Mutating a nanobody against a thermonuclease family protein

The target was a thermonuclease family protein from Alphaproteobacteria, possibly a single domain of it.

Target sequence: MTCIVDGDTFWLDGQKVRVADINTPEISRPRCALEKAKGDKATARMMQLLNQGPFELARNGRDEDRHGRKLRIVMRGGQSLGDTLIQEGLAEPWIGRRKNWC

Starting nanobody, numbered sequentially rather than by an antibody scheme: QVQLVESGGGLVQAGGSLRLSCAASGFAFSLRNMWWYRQAPGKEREWVAAISNDGGETWYADSVKGRFTISRDNAKNTVYLQMNSLKPEDTAVYYCNVLAKIAPDDFARYWGQGTQVTVSA

This is the structural model for those sequences.
């Protein structure tokens, strides 16, 4: 069972997954209205993408973050679903720091 | 070892053109989508264009649609960005980028060093 948390985090079969290759805007503690709006769109879009068909989880280095979330890239047909969000302006590549979405 | 090397940047007047190249090595180039990004002084890095692994599909940020064309040559492991009708707002360091397979089920994102494009009024 897949349950979305936000654009870069979801539950899969009782395991929390962090989408390791991207960063999306915050929806629970956004810095501004623009960040909230983009984060809501990213959340809805990621859930839509996950529901469109089968996907695979690939590693991006280490297995878990310090919070126990699995660090995974979500792949379909050899390509990242996170890259789709980037193409749509709803995500950025993970670069080790937060982006200012405002 | 994955390497991405951009070239072709320079100084050009508004309305002019430049062609950027990104030479790639160390991964299965023909299996990966390729990406161009740019970063202007004082701004966040932003996506510019992408091309599918076989070149059959291309995507562009709204700010460059109709002016920039991404292409690739899988025989030469090279991706290109043809930039026409350049504006001062296009001034940035341009980076190519790939999400590359580094082990059977492990991927990492790589960036080139960038090439400077400066568009004068």
């Amino acid at each position: 069972m897949t349950c979305i948390v936000d654009g870069d985090t979801f539950w899969l079969d009782g395991q929390k997954v962090r989408v390791a290759d991207i960063n999306t805007p915050e929806i629970s503690r956004p810095r501004c209205a623009l960040e909230k709006a983009k984060g809501d769109k990213a959340t809805a879009r990621m859930m839509q993408l996950l529901n469109q068909g089968p996907f695979e989880l690939a590693r991006n280095g280490r297995d878990e973050d310090r919070h126990g979330r699995k660090l995974r890239i979500v792949m379909r047909g050899g390509q990242s679903l996170g890259d789709t969000l980037i193409q749509e302006g709803l995500a950025e590549p993970w670069i080790g720091r937060r982006k200012n979405w405002c | 070892q994955v390497q991405l090397v951009e070239s072709g940047g320079g100084l050009v007047q508004a309305g002019g053109s430049l062609r950027l190249s990104c030479a790639a090595s160390g991964f299965a180039f023909s299996l990966r989508n390729m990406w161009w990004y740019r970063q202007a002084p004082g701004k966040e890095r932003e996506w510019v264009a992408a091309i599918s692994n076989d070149g059959g599909e291309t995507w562009y940020a709204d700010s460059v649609k109709g002016r920039f064309t991404i292409s690739r040559d899988n025989a030469k492991n090279t991706v290109y960005l043809q930039m026409n009708s350049l504006k001062p707002e296009d001034t940035a360091v341009y980076y190519c980028n790939v999400l590359a397979k580094i082990a059977p089920d492990d991927f990492a994102r790589y960036w080139g060093q960038g090439t400077q494009v400066t568009v004068s009024a």

All structures and changes in binding described here were predicted, not measured.

The first step combined two binder mutations, Trp59→Phe in CDR2 and Asp105→Gln in CDR3. Trp59 had rested against target Gln87, while Asp105 had formed a backbone-to-backbone hydrogen bond with target Arg59. The short version for this pair was that binding likely worsened. The variant had no reliable placement on the target, so neither its contacts nor the mutation responsible could be identified. The starting sequence remained the working design.

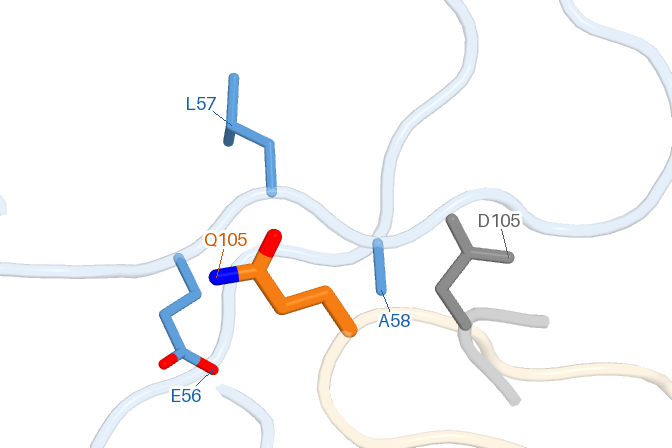
Asp105→Gln near target Glu56, Leu57 and Ala58, with the old side chain in gray, the new one in orange and target residues in blue. In every panel, a dashed line is a polar contact in that particular model; the text goes by what most predictions agree on, which may be fewer bonds.

The next step tried Trp59→Leu and Asp105→Tyr, at the same binder positions beside target Gln87 and Arg59. Together they lowered predicted affinity and were dropped. Again the binding mode was uncertain. Both pairs had shrunk the tryptophan and removed the aspartate's charge, and either change could have mattered.

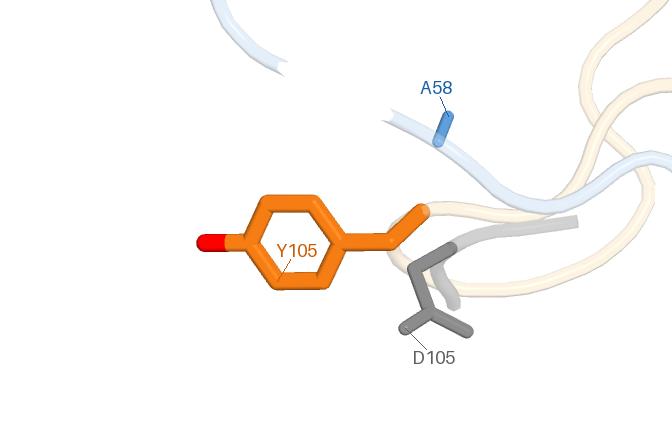
Asp105→Tyr beside target Ala58.

Leu99→Ala and Phe107→Tyr were then made together in CDR3. Leu99 had touched target Ile73. Phe107 had lain against target Ala58 and Met75, its backbone hydrogen-bonded to target Arg59 and Asn60. This variant was predicted to bind more weakly than the working design, and no trustworthy complex emerged. Shortening the leucine may have left a gap, or the tyrosine's hydroxyl may have suited its nonpolar surroundings poorly, but the two effects could not be separated.

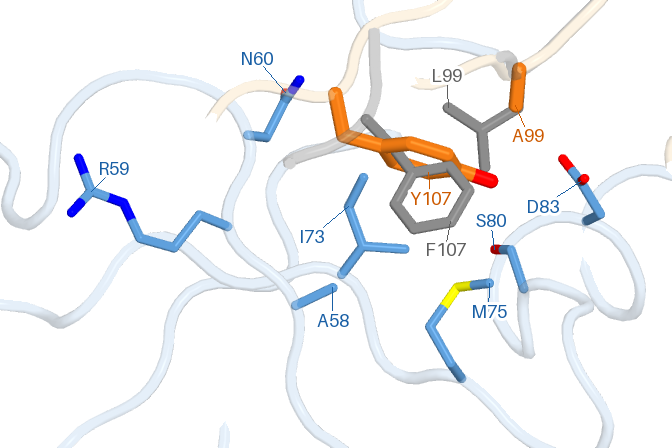
Phe107→Tyr and Leu99→Ala overlaid on the earlier design's pose, near target Ala58, Ile73 and Met75.

Phe107→Val, made alone, replaced the binder ring that covered target Ala58 and Met75. Predicted affinity worsened, and the nanobody could not be positioned with confidence. Valine is hydrophobic but short, and plausibly could not reach across the same surface. Phe107 stayed.

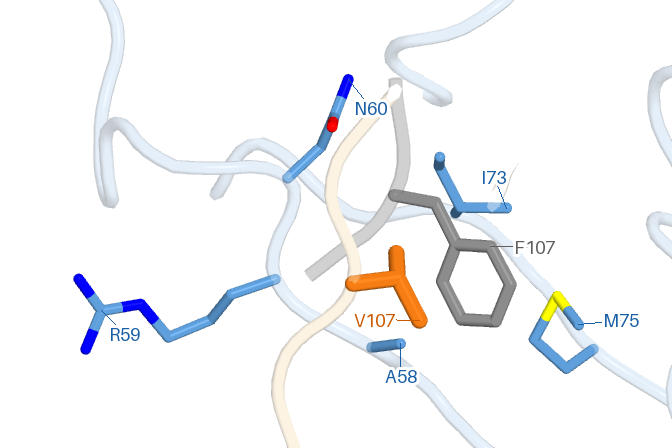
Phe107→Val among target Ala58, Arg59, Asn60, Ile73 and Met75.

The following step paired Arg32→Gln in CDR1 with Ala108→Lys in CDR3. Arg32 had hydrogen-bonded to the backbone of target Gly78, and Ala108 had only grazed target Asn60. There was reason to expect stronger binding from the pair, and both mutations entered the working design. Gln32 made no consistent contact with the target, and Lys108 still only brushed Asn60. The contacts did not explain the gain, and neither mutation could be credited alone.

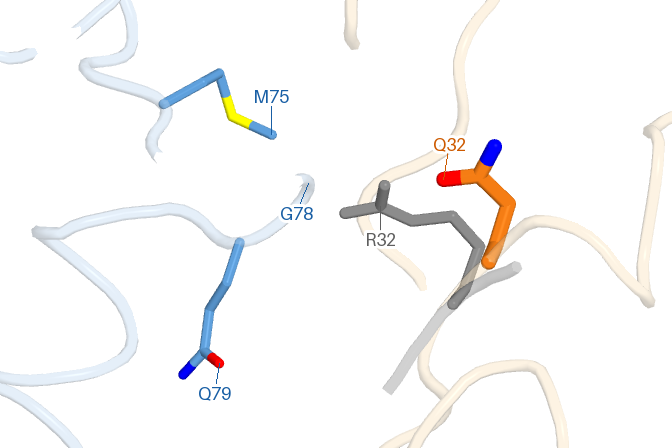
Arg32→Gln near target Met75, Gly78 and Gln79.

Leu99→Ile changed the branching of the binder side chain that met target Ile73. It appeared to impair predicted binding severely and was not kept. No dependable pose was available. Isoleucine matches leucine in size but branches nearer the backbone, so the loss suggested that shape mattered here as well as hydrophobicity.

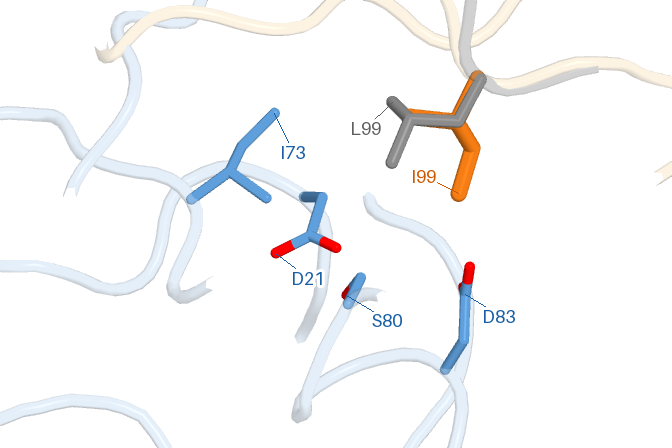
Leu99→Ile overlaid on the earlier design's pose, near target Asp21, Ile73, Ser80 and Asp83.

Phe107→Met put a flexible chain in place of the binder ring lying on target Ala58 and Met75. In brief, binding was likely much worse, and the mutation was set aside. The modelled complex was too uncertain to show contacts. In this version of the nanobody, the rigid ring may have been needed to help seat CDR3.

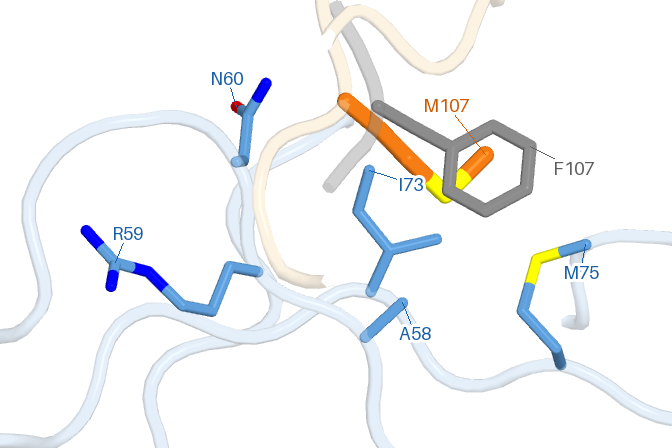
Phe107→Met overlaid on the earlier design's pose, near target Ala58, Ile73 and Met75.

Leu99→Phe introduced an aromatic ring where the binder's leucine had touched target Ile73. Its effect was a sharp drop in predicted affinity, with no settled placement on the target. Taken with the isoleucine result, this pointed to a snug site that accepted neither extra bulk nor different branching. Leu99 was retained.

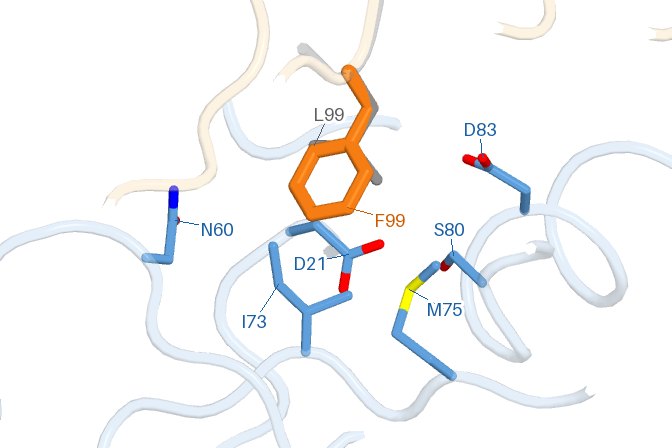
Leu99→Phe overlaid on the earlier design's pose, near target Asp21, Ile73, Met75 and Asp83.

Trp59→Tyr altered only the CDR2 residue resting on target Gln87. On evaluation, the variant was expected to bind more weakly than the working design, which kept its tryptophan. Tyr59 still lay against Gln87, so the contact itself survived. The smaller ring may have covered less surface, an interpretation also consistent with the earlier pairs containing phenylalanine or leucine here.

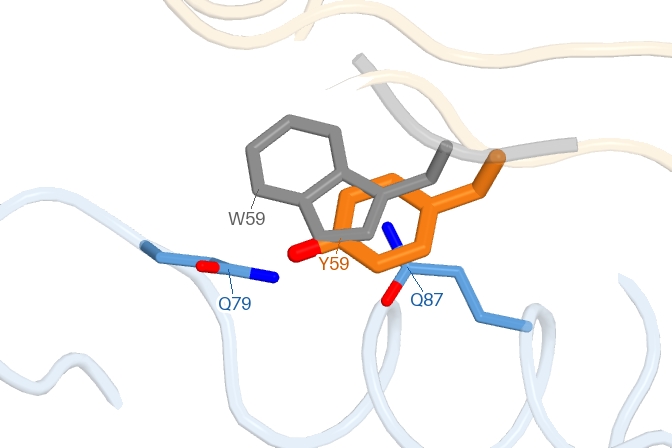
Trp59→Tyr near target Gln79 and Gln87.

Asp106→Leu came next, in CDR3. The aspartate had pressed against target Arg59 and hydrogen-bonded to the backbone of target Gly61. Computed affinity improved, and the mutation was carried forward. Leu106 gave up the hydrogen bond but packed against both Arg59 and Asn60 of the target. Arginine has a hydrocarbon stem beneath its charged tip, and covering that stem may have been worth more than a polar bond competing with water.

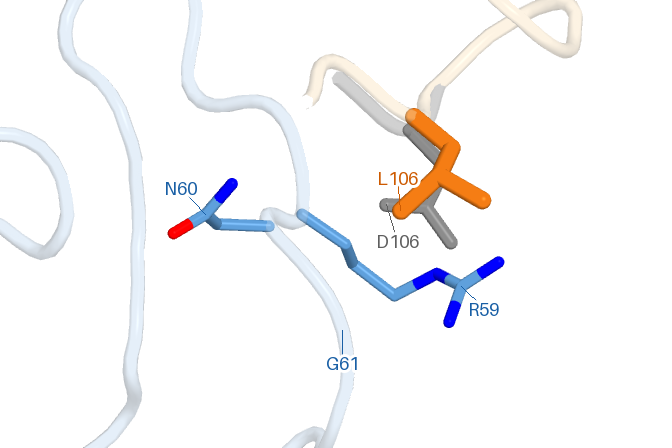
Asp106→Leu beside target Arg59, Asn60 and Gly61.

With Leu106 in place, Leu99→Ile was tried again at the contact with target Ile73. The prediction gave reason to expect far weaker binding, and the mutation was discarded. Once more the nanobody lacked a credible pose. The repeat strengthened the inference that this position was sensitive to side-chain shape.

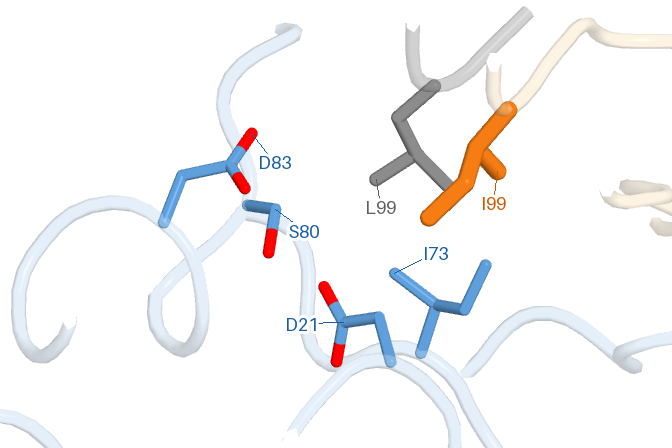
Leu99→Ile near target Asp21, Ile73, Ser80 and Asp83.

Trp35→Pro removed a large CDR1 side chain that had been lying against target Asp83 and Gln87, both in a helix. It appeared to leave predicted binding about the same, so the working design did not change. Pro35 had no lasting target contact. Elsewhere, binder Asn33 gained packing against target Gln79, while binder Glu44 lost a salt bridge to target Arg97. The tryptophan's contacts seemed dispensable, although the result could have concealed offsetting gains and losses.

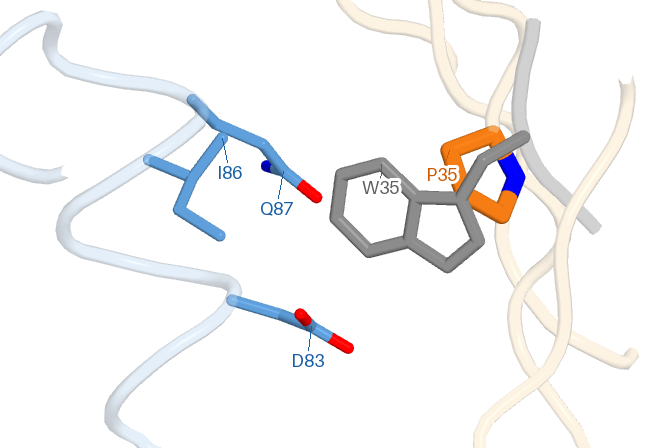
Trp35→Pro facing target Asp83, Ile86 and Gln87.

Trp35→Ala replaced the same binder tryptophan, next to target Asp83 and Gln87, with a methyl group. The short version was that binding likely became much better, and Ala35 joined the working design. Like proline, alanine made no persistent contact with the target, so the gain did not come from a new interaction at this position. Possibly the tryptophan had crowded the helix, and its removal let the surrounding surfaces settle. Proline would have offered similar relief, but its constrained backbone and missing amide hydrogen may have cancelled the benefit.

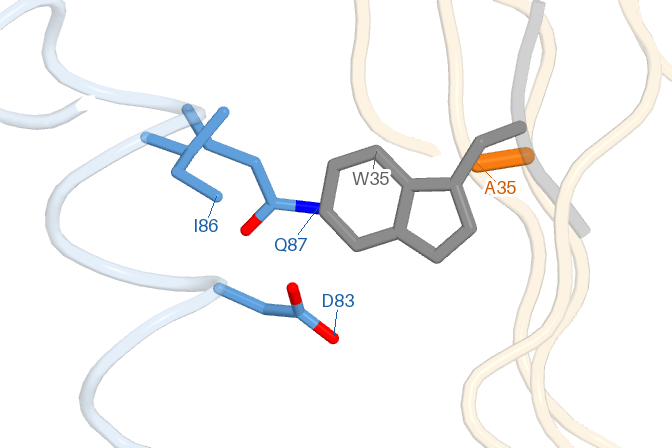
Trp35→Ala facing target Asp83, Ile86 and Gln87.

Lys108→Gly stripped the side chain from a CDR3 residue that had made only glancing contact with target Asn60. This greatly lowered predicted affinity and left the binding mode unresolved, so Lys108 stayed. Such a marginal contact hardly explained the loss. Since both alanine and lysine had supported a bound pose, glycine may have made the loop too flexible beside Phe107.

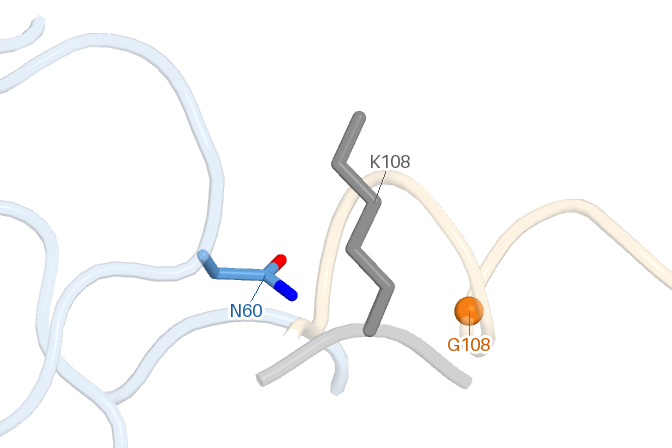
Lys108→Gly overlaid on the earlier design's pose, beside target Asn60.

Another step combined Asn33→Asp in CDR1 with Asp105→Phe in CDR3. Asn33 had been hydrogen-bonded to target Gln79, and the backbone of Asp105 had paired with that of target Arg59. The variant was predicted to bind far more weakly than the working design and was dropped. It had no reliable pose. A new charge at position 33 could have upset the bond to Gln79, or the ring at 105 could have disturbed the loop, but neither was tested alone.

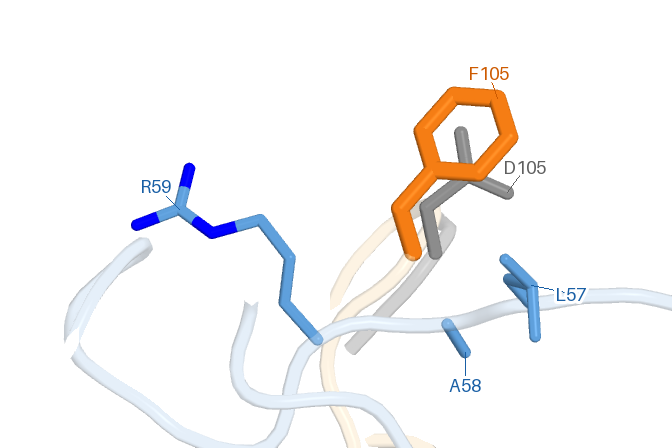
Asp105→Phe overlaid on the earlier design's pose, near target Leu57, Ala58 and Arg59.

Phe107→Met was revisited, now alongside Leu106 and Ala35, with the binder's phenylalanine still resting on target Ala58 and Met75. Predicted affinity was roughly maintained, and the working design kept Phe107. Met107 preserved both packing contacts and the backbone hydrogen bonds to target Arg59 and Asn60, and also reached target Ile73. The contrast with its earlier result suggested that the intervening mutations had steadied the interface enough to tolerate a flexible side chain.

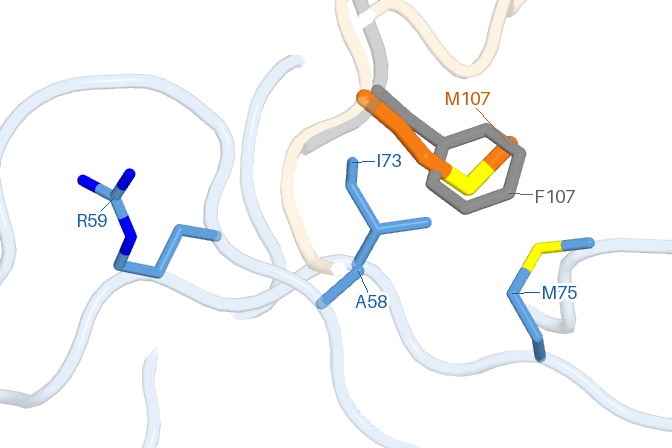
Phe107→Met among target Ala58, Arg59, Ile73 and Met75.

Leu99→Tyr placed a ring with a polar tip at the binder's contact with target Ile73. There was reason to expect much weaker binding, and it was not adopted. Tyr99 hydrogen-bonded to target Asp21 and packed against Asp21, Ile73 and Ser80. Binder Asn33 also gained packing and a backbone hydrogen bond with target Gly78, but binder Trp47 lost its contact with target Ile86. The larger residue probably shifted the nanobody, buying new contacts at the expense of overall fit.

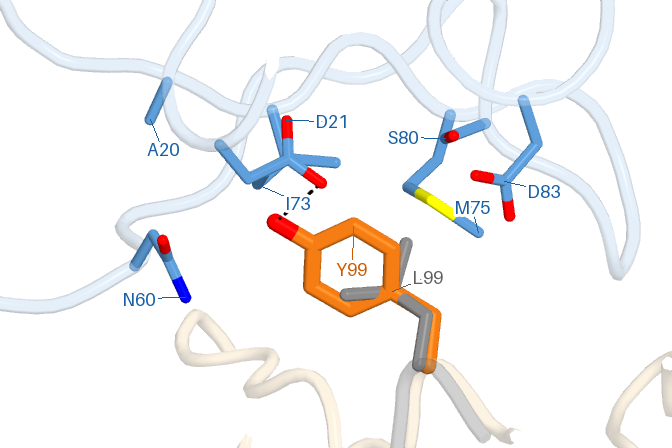
Leu99→Tyr near target Asp21, Ile73, Ser80 and Asp83.

The best design overall carried Arg32→Gln, Trp35→Ala, Asp106→Leu and Ala108→Lys. It was predicted to bind far better than the starting nanobody, with a confidently modelled interface.

Final sequence: QVQLVESGGGLVQAGGSLRLSCAASGFAFSLQNMAWYRQAPGKEREWVAAISNDGGETWYADSVKGRFTISRDNAKNTVYLQMNSLKPEDTAVYYCNVLAKIAPDLFKRYWGQGTQVTVSA

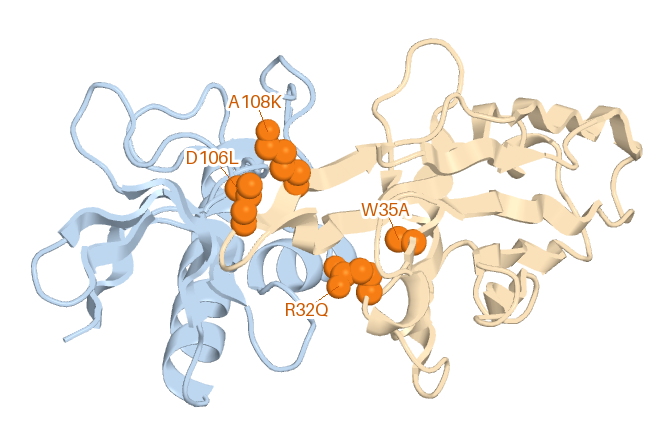
The whole final complex, with the target in pale blue, the binder in pale orange and side chains that differ from the start as orange spheres.

The predictions favored a binder whose CDR3 paired its backbone with target Arg59, through positions 105 and 107, and covered the nonpolar surface formed by target Ala58, Ile73 and Met75. That called for leucine at binder position 99 and a sizeable hydrophobic residue at 107, where phenylalanine was dependable and methionine matched it only in the improved background. Leucine was preferred to aspartate at 106, against target Arg59 and Asn60. Opposite target Asp83 and Gln87, alanine at 35 was favored over both tryptophan and proline.

Other contacts in the final model were never varied alone, so their individual value remained unknown. Binder Arg109 formed salt bridges with target Asp21 and Asp83, and binder Asn33 hydrogen-bonded to target Gln79. The framework aromatics Tyr37, Trp47 and Trp111 together covered target Ile86, Gln87 and Pro93. Binder Glu44 paired with target Arg97 and touched target Lys99, though it also sat near the like charge of target Glu92.

The predictions argued against isoleucine or aromatic rings at binder position 99, valine at 107 and glycine at 108. They also supported keeping Trp59, although it was not among the final model's contacts, and caution with Asp105, whose replacements fared poorly but always came with a second mutation. Overall they favored a closely fitted, well-supported CDR3 and little bulk at position 35, rather than simply more contacts.